Engineer: The target is the BON domain-containing protein from Micromonospora siamensis: MVMFWPFPDDHTWGGAAGVPDLGDDDARIATAVARLLATHAATRRQRLTVSAQNRVVILTGAVSDPHARRIAGTLAWQAPGVADVCNALRLPTPRQRA

The starting nanobody, numbered sequentially rather than by an antibody scheme, is: QVQLQESGGGLVQAGGSLRLSCTTSGLTSSIIVMSWFRQAPGEEREFVGAIYRRVGLTDYADSVKGRFTISRDNAKNTFYLQMNSLKTEDTAVYYCAAISSDGVNLGDPYDYWGQGTQVTVSS

Predicted starting complex, target first:
């Protein structure tokens, strides 16, 4: 984010040379993760929410079992440009909630 | 752009084995998933299995688990489907398909498809 000086004029944003795509990177990452989650048997029928902020993928919602949670996290790491994954998916308990 | 070409199809007796190949070319670094599908006459296209870019992650349809194995050779830009213990119900045209990291379609995540190779399993 922050920029350094002095720059000869390649960009007024010099040190932020990749910045114009940062918001697009998060959208691209979230889209790729959503598409990946649609492919695997453990995740494609789960109701998950995917978002990305500052290249951190955030997975929320409930999944049916620990295997589905683990696979969802592994799939999120498949998307190029991911800096970290926050796997906040919850598992059902014996007092199952929807 | 990515191009996919299947090969290795043919006629095989039930109980036999066959290995299909899917050769990739073009901008292959964007591929994050390679999958195999099959379609028998008069039926919808069916997922067979997938291999993901990260090591160790695969997924298979229940009908082929334990009999089919997907693998890759990155040096040759080639993915394989090893089919063992073949049954007559495995008869179909087999397609390879790829998901690109740059694709945007949420309804159909597979951006590239091969033209298919026929596998016929006789009893």

Analyst: Every structure and outcome we discuss is a model's prediction, and none comes from an experiment.

Engineer: What does D108E do? The binder's Asp108, in CDR3, only grazes target Arg35.

Analyst: It is computed to be neutral, so the starting design remains our template. Glu108 is just as peripheral, and keeping the charge while adding a methylene probably matters little there.

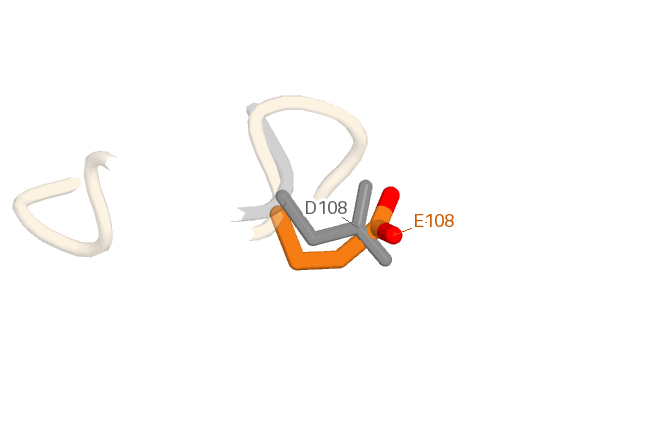
D108E, with no target residue near enough to draw; close-ups show old side chains in gray, new ones in orange and target residues in blue. Throughout, dashed lines are the polar contacts of just the one model drawn; the text follows the consensus of the predictions, so the two can differ.

Engineer: How about Y52W/R54Y/D111T? In CDR2, Tyr52 lies against target Leu36, Thr39, His40 and Leu75, hydrogen bonding to Thr39 and the His40 backbone. Binder Arg54 contacts target Gln78, and Asp111 in CDR3 forms a salt bridge with target Arg35.

Analyst: This design is far less likely to bind, by the model, and has no reliable placement on the target. A bulkier ring at 52, the replaced arginine or the missing salt bridge could each be responsible.

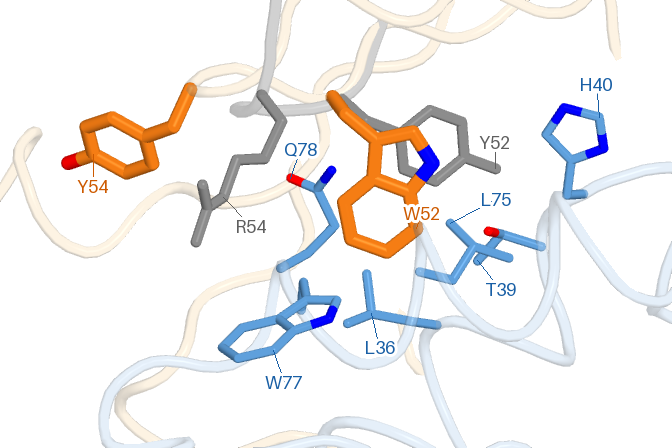
Y52W/R54Y overlaid on the template's pose, with target Leu36, Thr39, His40, Leu75, Trp77 and Gln78.

Engineer: Y52I/R53K/N105M changes the same tyrosine, along with binder Arg53, which brushes target Gln78, and CDR3's Asn105, whose backbone hydrogen bonds to target Arg35.

Analyst: The combination is computed to be strongly unfavorable, and no dependable complex emerges. Isoleucine lacks tyrosine's ring and hydroxyl, a plausible cause, though this design cannot separate the mutations.

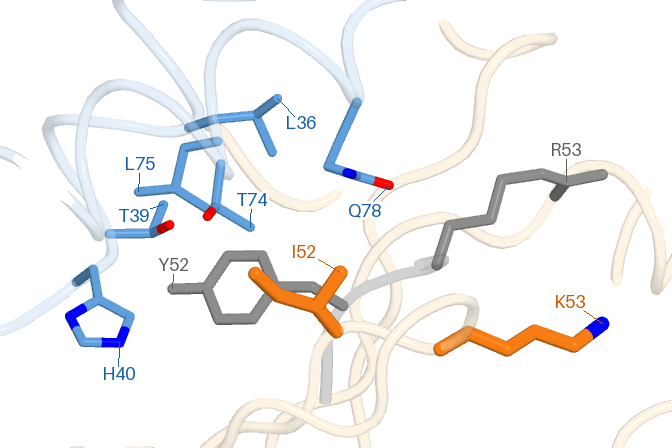
Y52I/R53K near target Leu36, Thr39, His40, Thr74, Leu75 and Gln78.

Engineer: And P109F? Pro109 in CDR3 rests against target Arg35 and hydrogen bonds to it through the backbone.

Analyst: By the model, binding becomes less likely. Phe109 keeps the backbone bond but leans on target Ala38 instead, and binder Ile99 loses contact with target Thr39. Trading a compact, rigid proline for a large aromatic group may displace the loop.

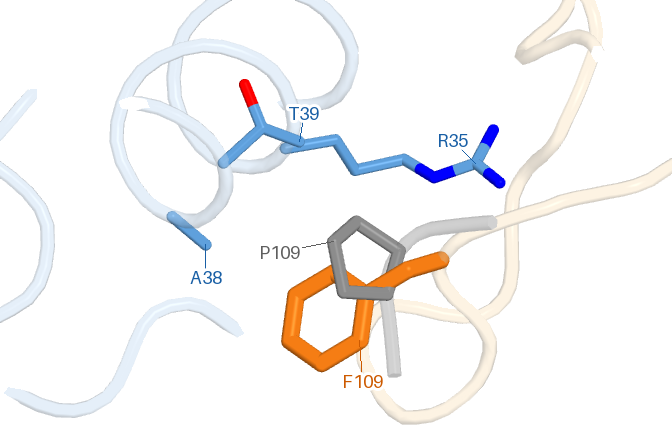
P109F beside target Arg35, Ala38 and Thr39.

Engineer: What about N105V, where the binder's asparagine bonds to target Arg35 through its backbone?

Analyst: The design is about as likely to bind as the template, by the model, and is not kept. Val105 makes the same bond, which presumably has no need of the asparagine side chain.

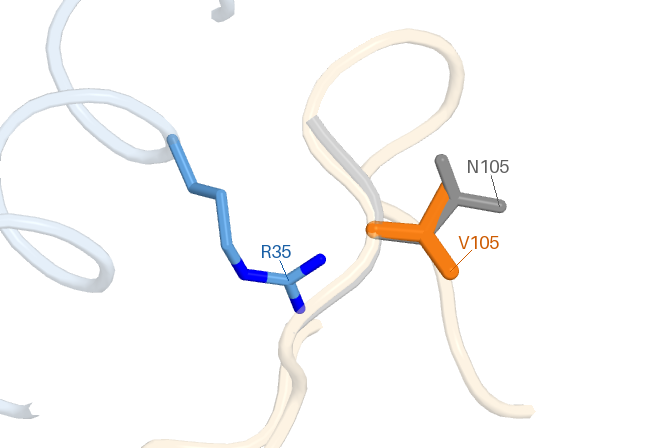
N105V beside target Arg35.

Engineer: Consider D59V/S100E/V104D. Asp59 in CDR2 touches target His40 and Ala41, bonding to the latter's backbone. In CDR3, the Ser100 backbone bonds to target Arg35, and Val104 skims target Thr31 and Arg35.

Analyst: Together they are computed to be highly unfavorable, leaving the binder's position uncertain. Losing the polar aspartate or crowding CDR3 with acids might explain it. Extra negative charge near a target arginine is evidently no guarantee of a gain.

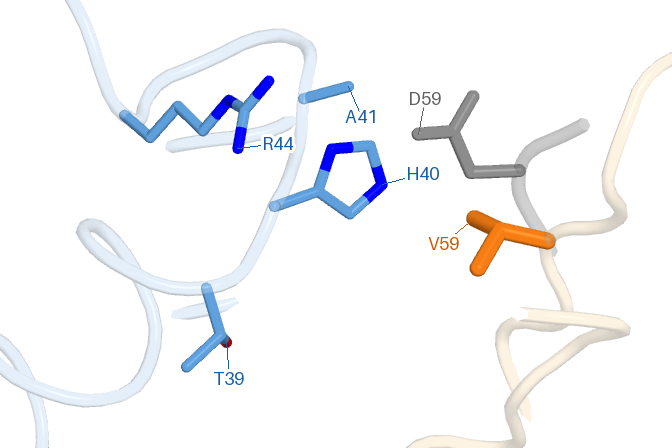
D59V with target Thr39, His40, Ala41 and Arg44.

Engineer: S100N/Y110D/D111Q lies wholly in CDR3. Ser100 and Asp111 engage target Arg35, while Tyr110 has only glancing contact with target Thr39.

Analyst: The model makes this design much less likely to bind and cannot place it with confidence. Glutamine cannot preserve the salt bridge, but either of the other mutations could also contribute.

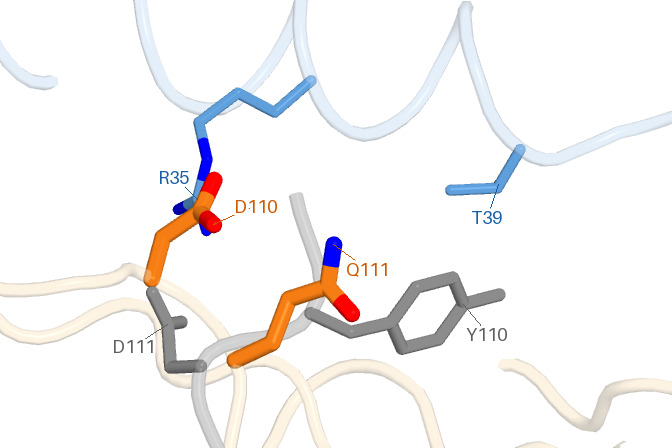
Y110D/D111Q overlaid on the template's pose, with target Arg35 and Thr39.

Engineer: What happens with Y52K/R53H/S100T? It replaces the binder's tyrosine on the Leu36 and Leu75 patch of the target, its arginine near target Gln78 and its serine at target Arg35.

Analyst: That set is computed to be very unfavorable, with no trustworthy contacts to inspect. Lysine seems poorly suited to a leucine-lined surface, although its effect is not isolated.

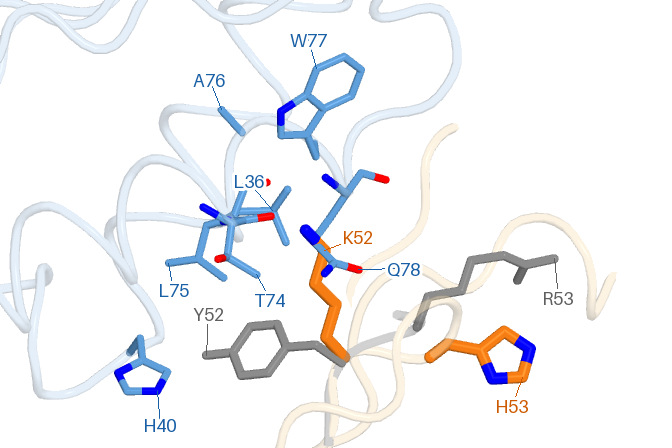
Y52K/R53H overlaid on the template's pose, with target residues including Leu36, His40, Leu75 and Gln78.

Engineer: And Y110Q alone? The binder's Tyr110 just reaches target Thr39.

Analyst: It is less likely to bind, by the model, and its placement is uncertain. So light a contact does not explain the loss; perhaps the ring supports the shape of CDR3.

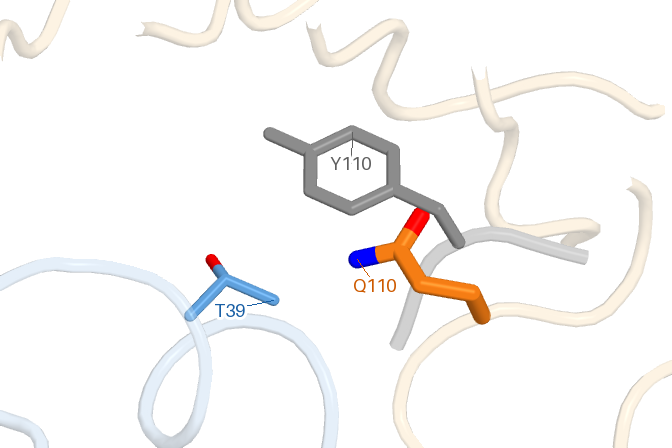
Y110Q beside target Thr39.

Engineer: S101Q changes a CDR3 serine that sits against target Pro80.

Analyst: The computed effect is neutral, and the template stays. Gln101 still meets Pro80, suggesting there is room for a longer polar side chain but little to gain from it.

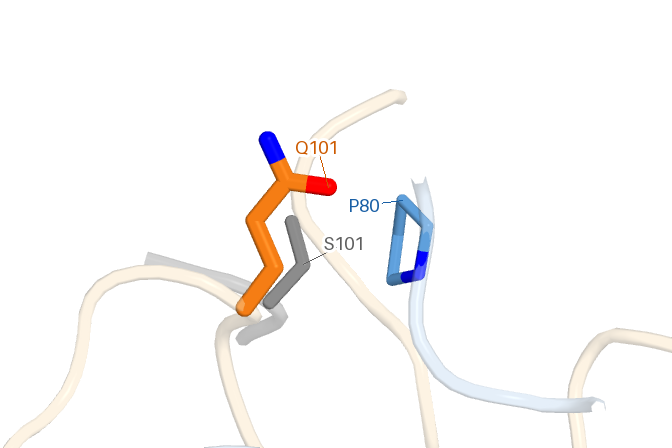
S101Q beside target Pro80.

Engineer: What does Y52R do by itself? It replaces the binder ring that contacts target Leu36, Thr39, His40 and Leu75.

Analyst: This single mutation is computed to be severely unfavorable, and no credible pose remains. Here position 52 is isolated. A flexible, charged arginine probably cannot reproduce tyrosine's combination of nonpolar packing and well-placed hydrogen bonds.

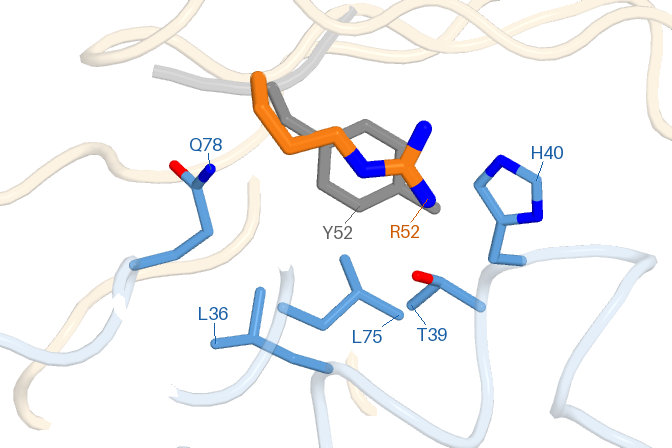
Y52R overlaid on the template's pose, with target Leu36, Thr39, His40, Leu75 and Gln78.

Engineer: Y52E puts the opposite charge on that same target patch. How does it fare?

Analyst: Binding is far less likely, by the model, again without a reliable complex. Since both charges do badly, the likely problem is losing the phenol ring and burying a charge against a partly hydrophobic surface.

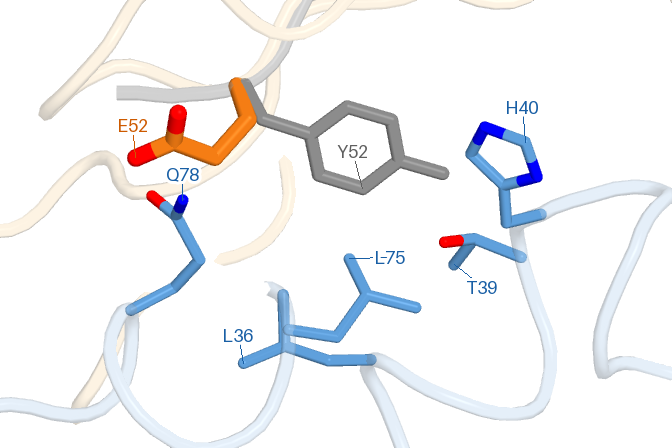
Y52E overlaid on the template's pose, with target Leu36, Thr39, His40, Leu75 and Gln78.

Engineer: What about R53K alone? Arg53 in CDR2 makes only slight contact with target Gln78.

Analyst: It is computed to be favorable, and this design becomes the template. Lys53 itself still hardly meets Gln78, but its neighbors gain. Binder Arg54 now bonds to the Gln78 backbone and touches target Pro80, while the backbone of binder Val55 bonds to Gln78. Lysine may let the loop settle closer. This also suggests that R53K is not the culprit in Y52I/R53K/N105M.

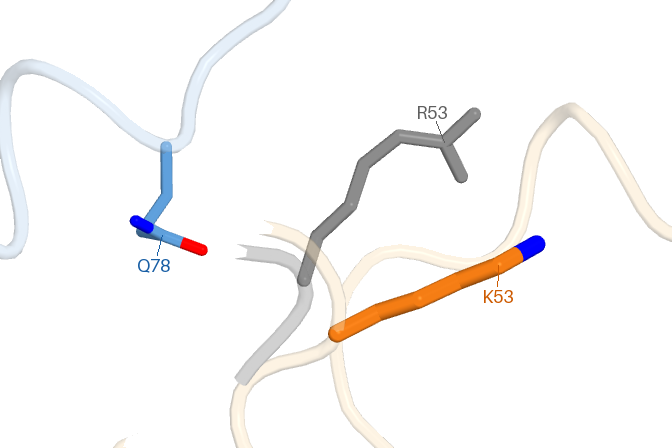
R53K beside target Gln78.

Engineer: On that template, I99V shortens a CDR3 residue that presses against target Thr39.

Analyst: The design is far more likely to bind, by the model, so the template now carries R53K/I99V. Val99 only grazes target Arg35 and Thr39, while binder Tyr52 gains a hydrogen bond to the Thr39 backbone. The contacts just gained by binder Arg54 and Val55 disappear. Removing a methyl group may relieve crowding and seat Tyr52 better, though the contacts alone do not explain so large a gain.

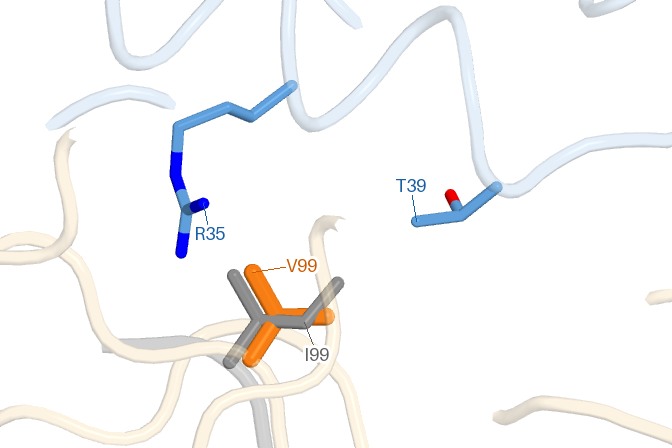
I99V with target Arg35 and Thr39.

Engineer: How does S100V compare? The binder's Ser100 uses its backbone to bond to target Arg35.

Analyst: Predicted binding is essentially unchanged, and the template keeps serine. Val100 retains the bond, so the hydroxyl appears dispensable.

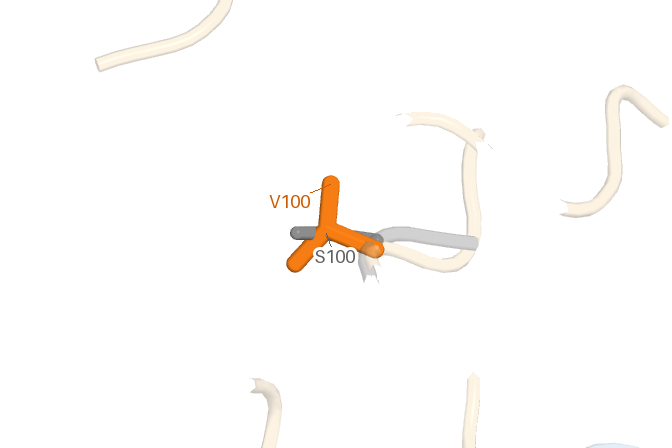
S100V, with no target residue near enough to draw.

Engineer: And P109Y? In this template, binder Pro109 lies against target Arg35 and Thr39, with its backbone bond to Arg35.

Analyst: The mutation is computed to be strongly unfavorable. Tyr109 keeps the bond and contacts target Arg35 and Ala38, but neither it nor binder Tyr52 now rests on Thr39. As with phenylalanine, a large ring here seems to pry the binder away from that threonine.

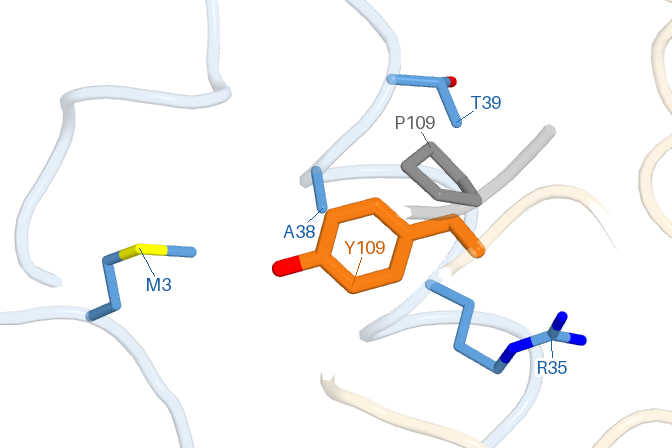
P109Y with target Met3, Arg35, Ala38 and Thr39.

Engineer: N105D adds a negative charge where the backbone of binder Asn105 bonds to target Arg35.

Analyst: By the model, it is neither more nor less likely to bind, so the template is unchanged. Asp105 keeps the backbone bond without forming a salt bridge. As with valine, the side chain seems to matter little.

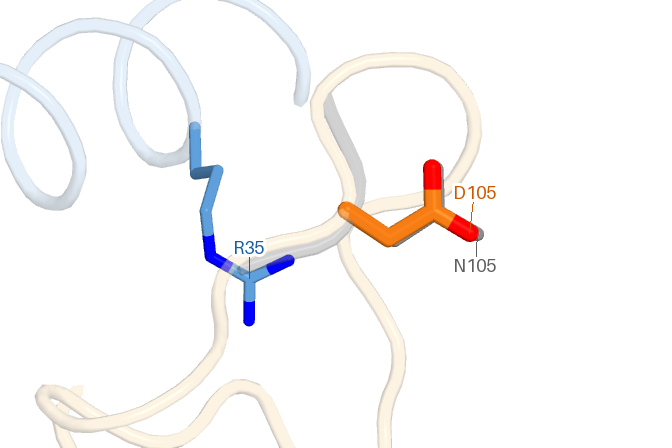
N105D beside target Arg35.

Engineer: What about I32D/K53L/N105D? Ile32 in CDR1 contacts target Leu36 and Pro80, binder Lys53 brushes target Gln78, and binder Asn105 has its backbone bond to target Arg35.

Analyst: The combination is computed to be favorable and becomes the template. Asp32 gives up the isoleucine's packing, but both it and Leu53 bond to Gln78 through their backbones, while Asp105 still holds Arg35. Binder Arg54 regains its bond to the Gln78 backbone and its Pro80 contact, and binder Val55 meets target Thr74. In exchange, binder Tyr52 loses its bonds to the target backbone at Thr39 and His40, and binder Leu57 leaves target Leu75.

A closer fit around Gln78 may outweigh those losses. N105D alone is neutral, which points toward I32D, K53L or their combined effect, but neither is isolated.

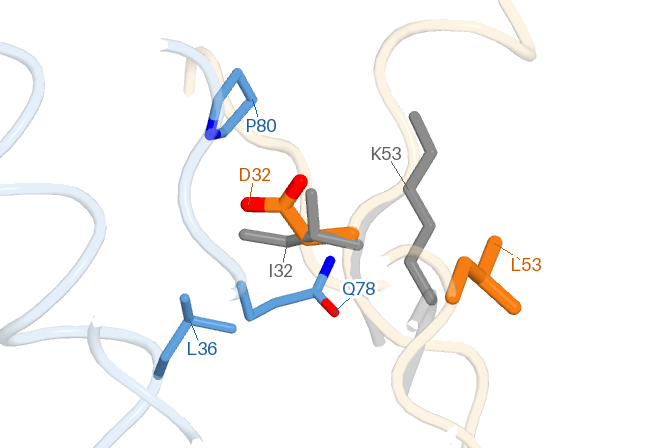
I32D/K53L with target Leu36, Gln78 and Pro80.

Engineer: Which design is best overall?

Analyst: The one carrying I32D/R53L/I99V/N105D relative to the start. It has a confidently predicted interface and is far more likely to bind than the starting nanobody, by the model. Its sequence is: QVQLQESGGGLVQAGGSLRLSCTTSGLTSSIDVMSWFRQAPGEEREFVGAIYLRVGLTDYADSVKGRFTISRDNAKNTFYLQMNSLKTEDTAVYYCAAVSSDGVDLGDPYDYWGQGTQVTVSS

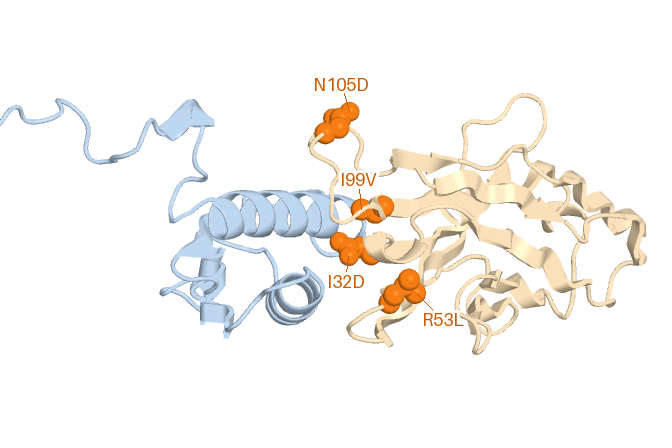
The final complex, with the target in pale blue, the binder in pale orange and side chains that differ from the start as orange spheres.

Engineer: What does this target want from a binder?

Analyst: The predictions favor tyrosine at binder position 52, lying across target Leu36, Thr39, His40 and Leu75 and hydrogen bonding to Thr39. Near that threonine they favor compact binder residues, with valine preferred to isoleucine at 99 and proline kept at 109. Binder Tyr110 is also worth retaining, and binder Asp59 supplies a polar partner for target His40.

Target Arg35 is held by the CDR3 backbone at 100, 103, 105 and 109, by packing from binder Leu106 and by a salt bridge from binder Asp111, whose individual importance is untested. Target Gln78 engages the binder backbone at 32 and 53 through 55, so loop shape probably counts for more there than side-chain contact, with Asp32 and Leu53 favored in combination. Binder positions 100, 101, 105 and 108 tolerate the single mutations tried without benefiting.

The predictions argue against replacing Tyr52, putting large aromatic rings at 109 or exchanging the ring at 110 for a nonaromatic polar side chain.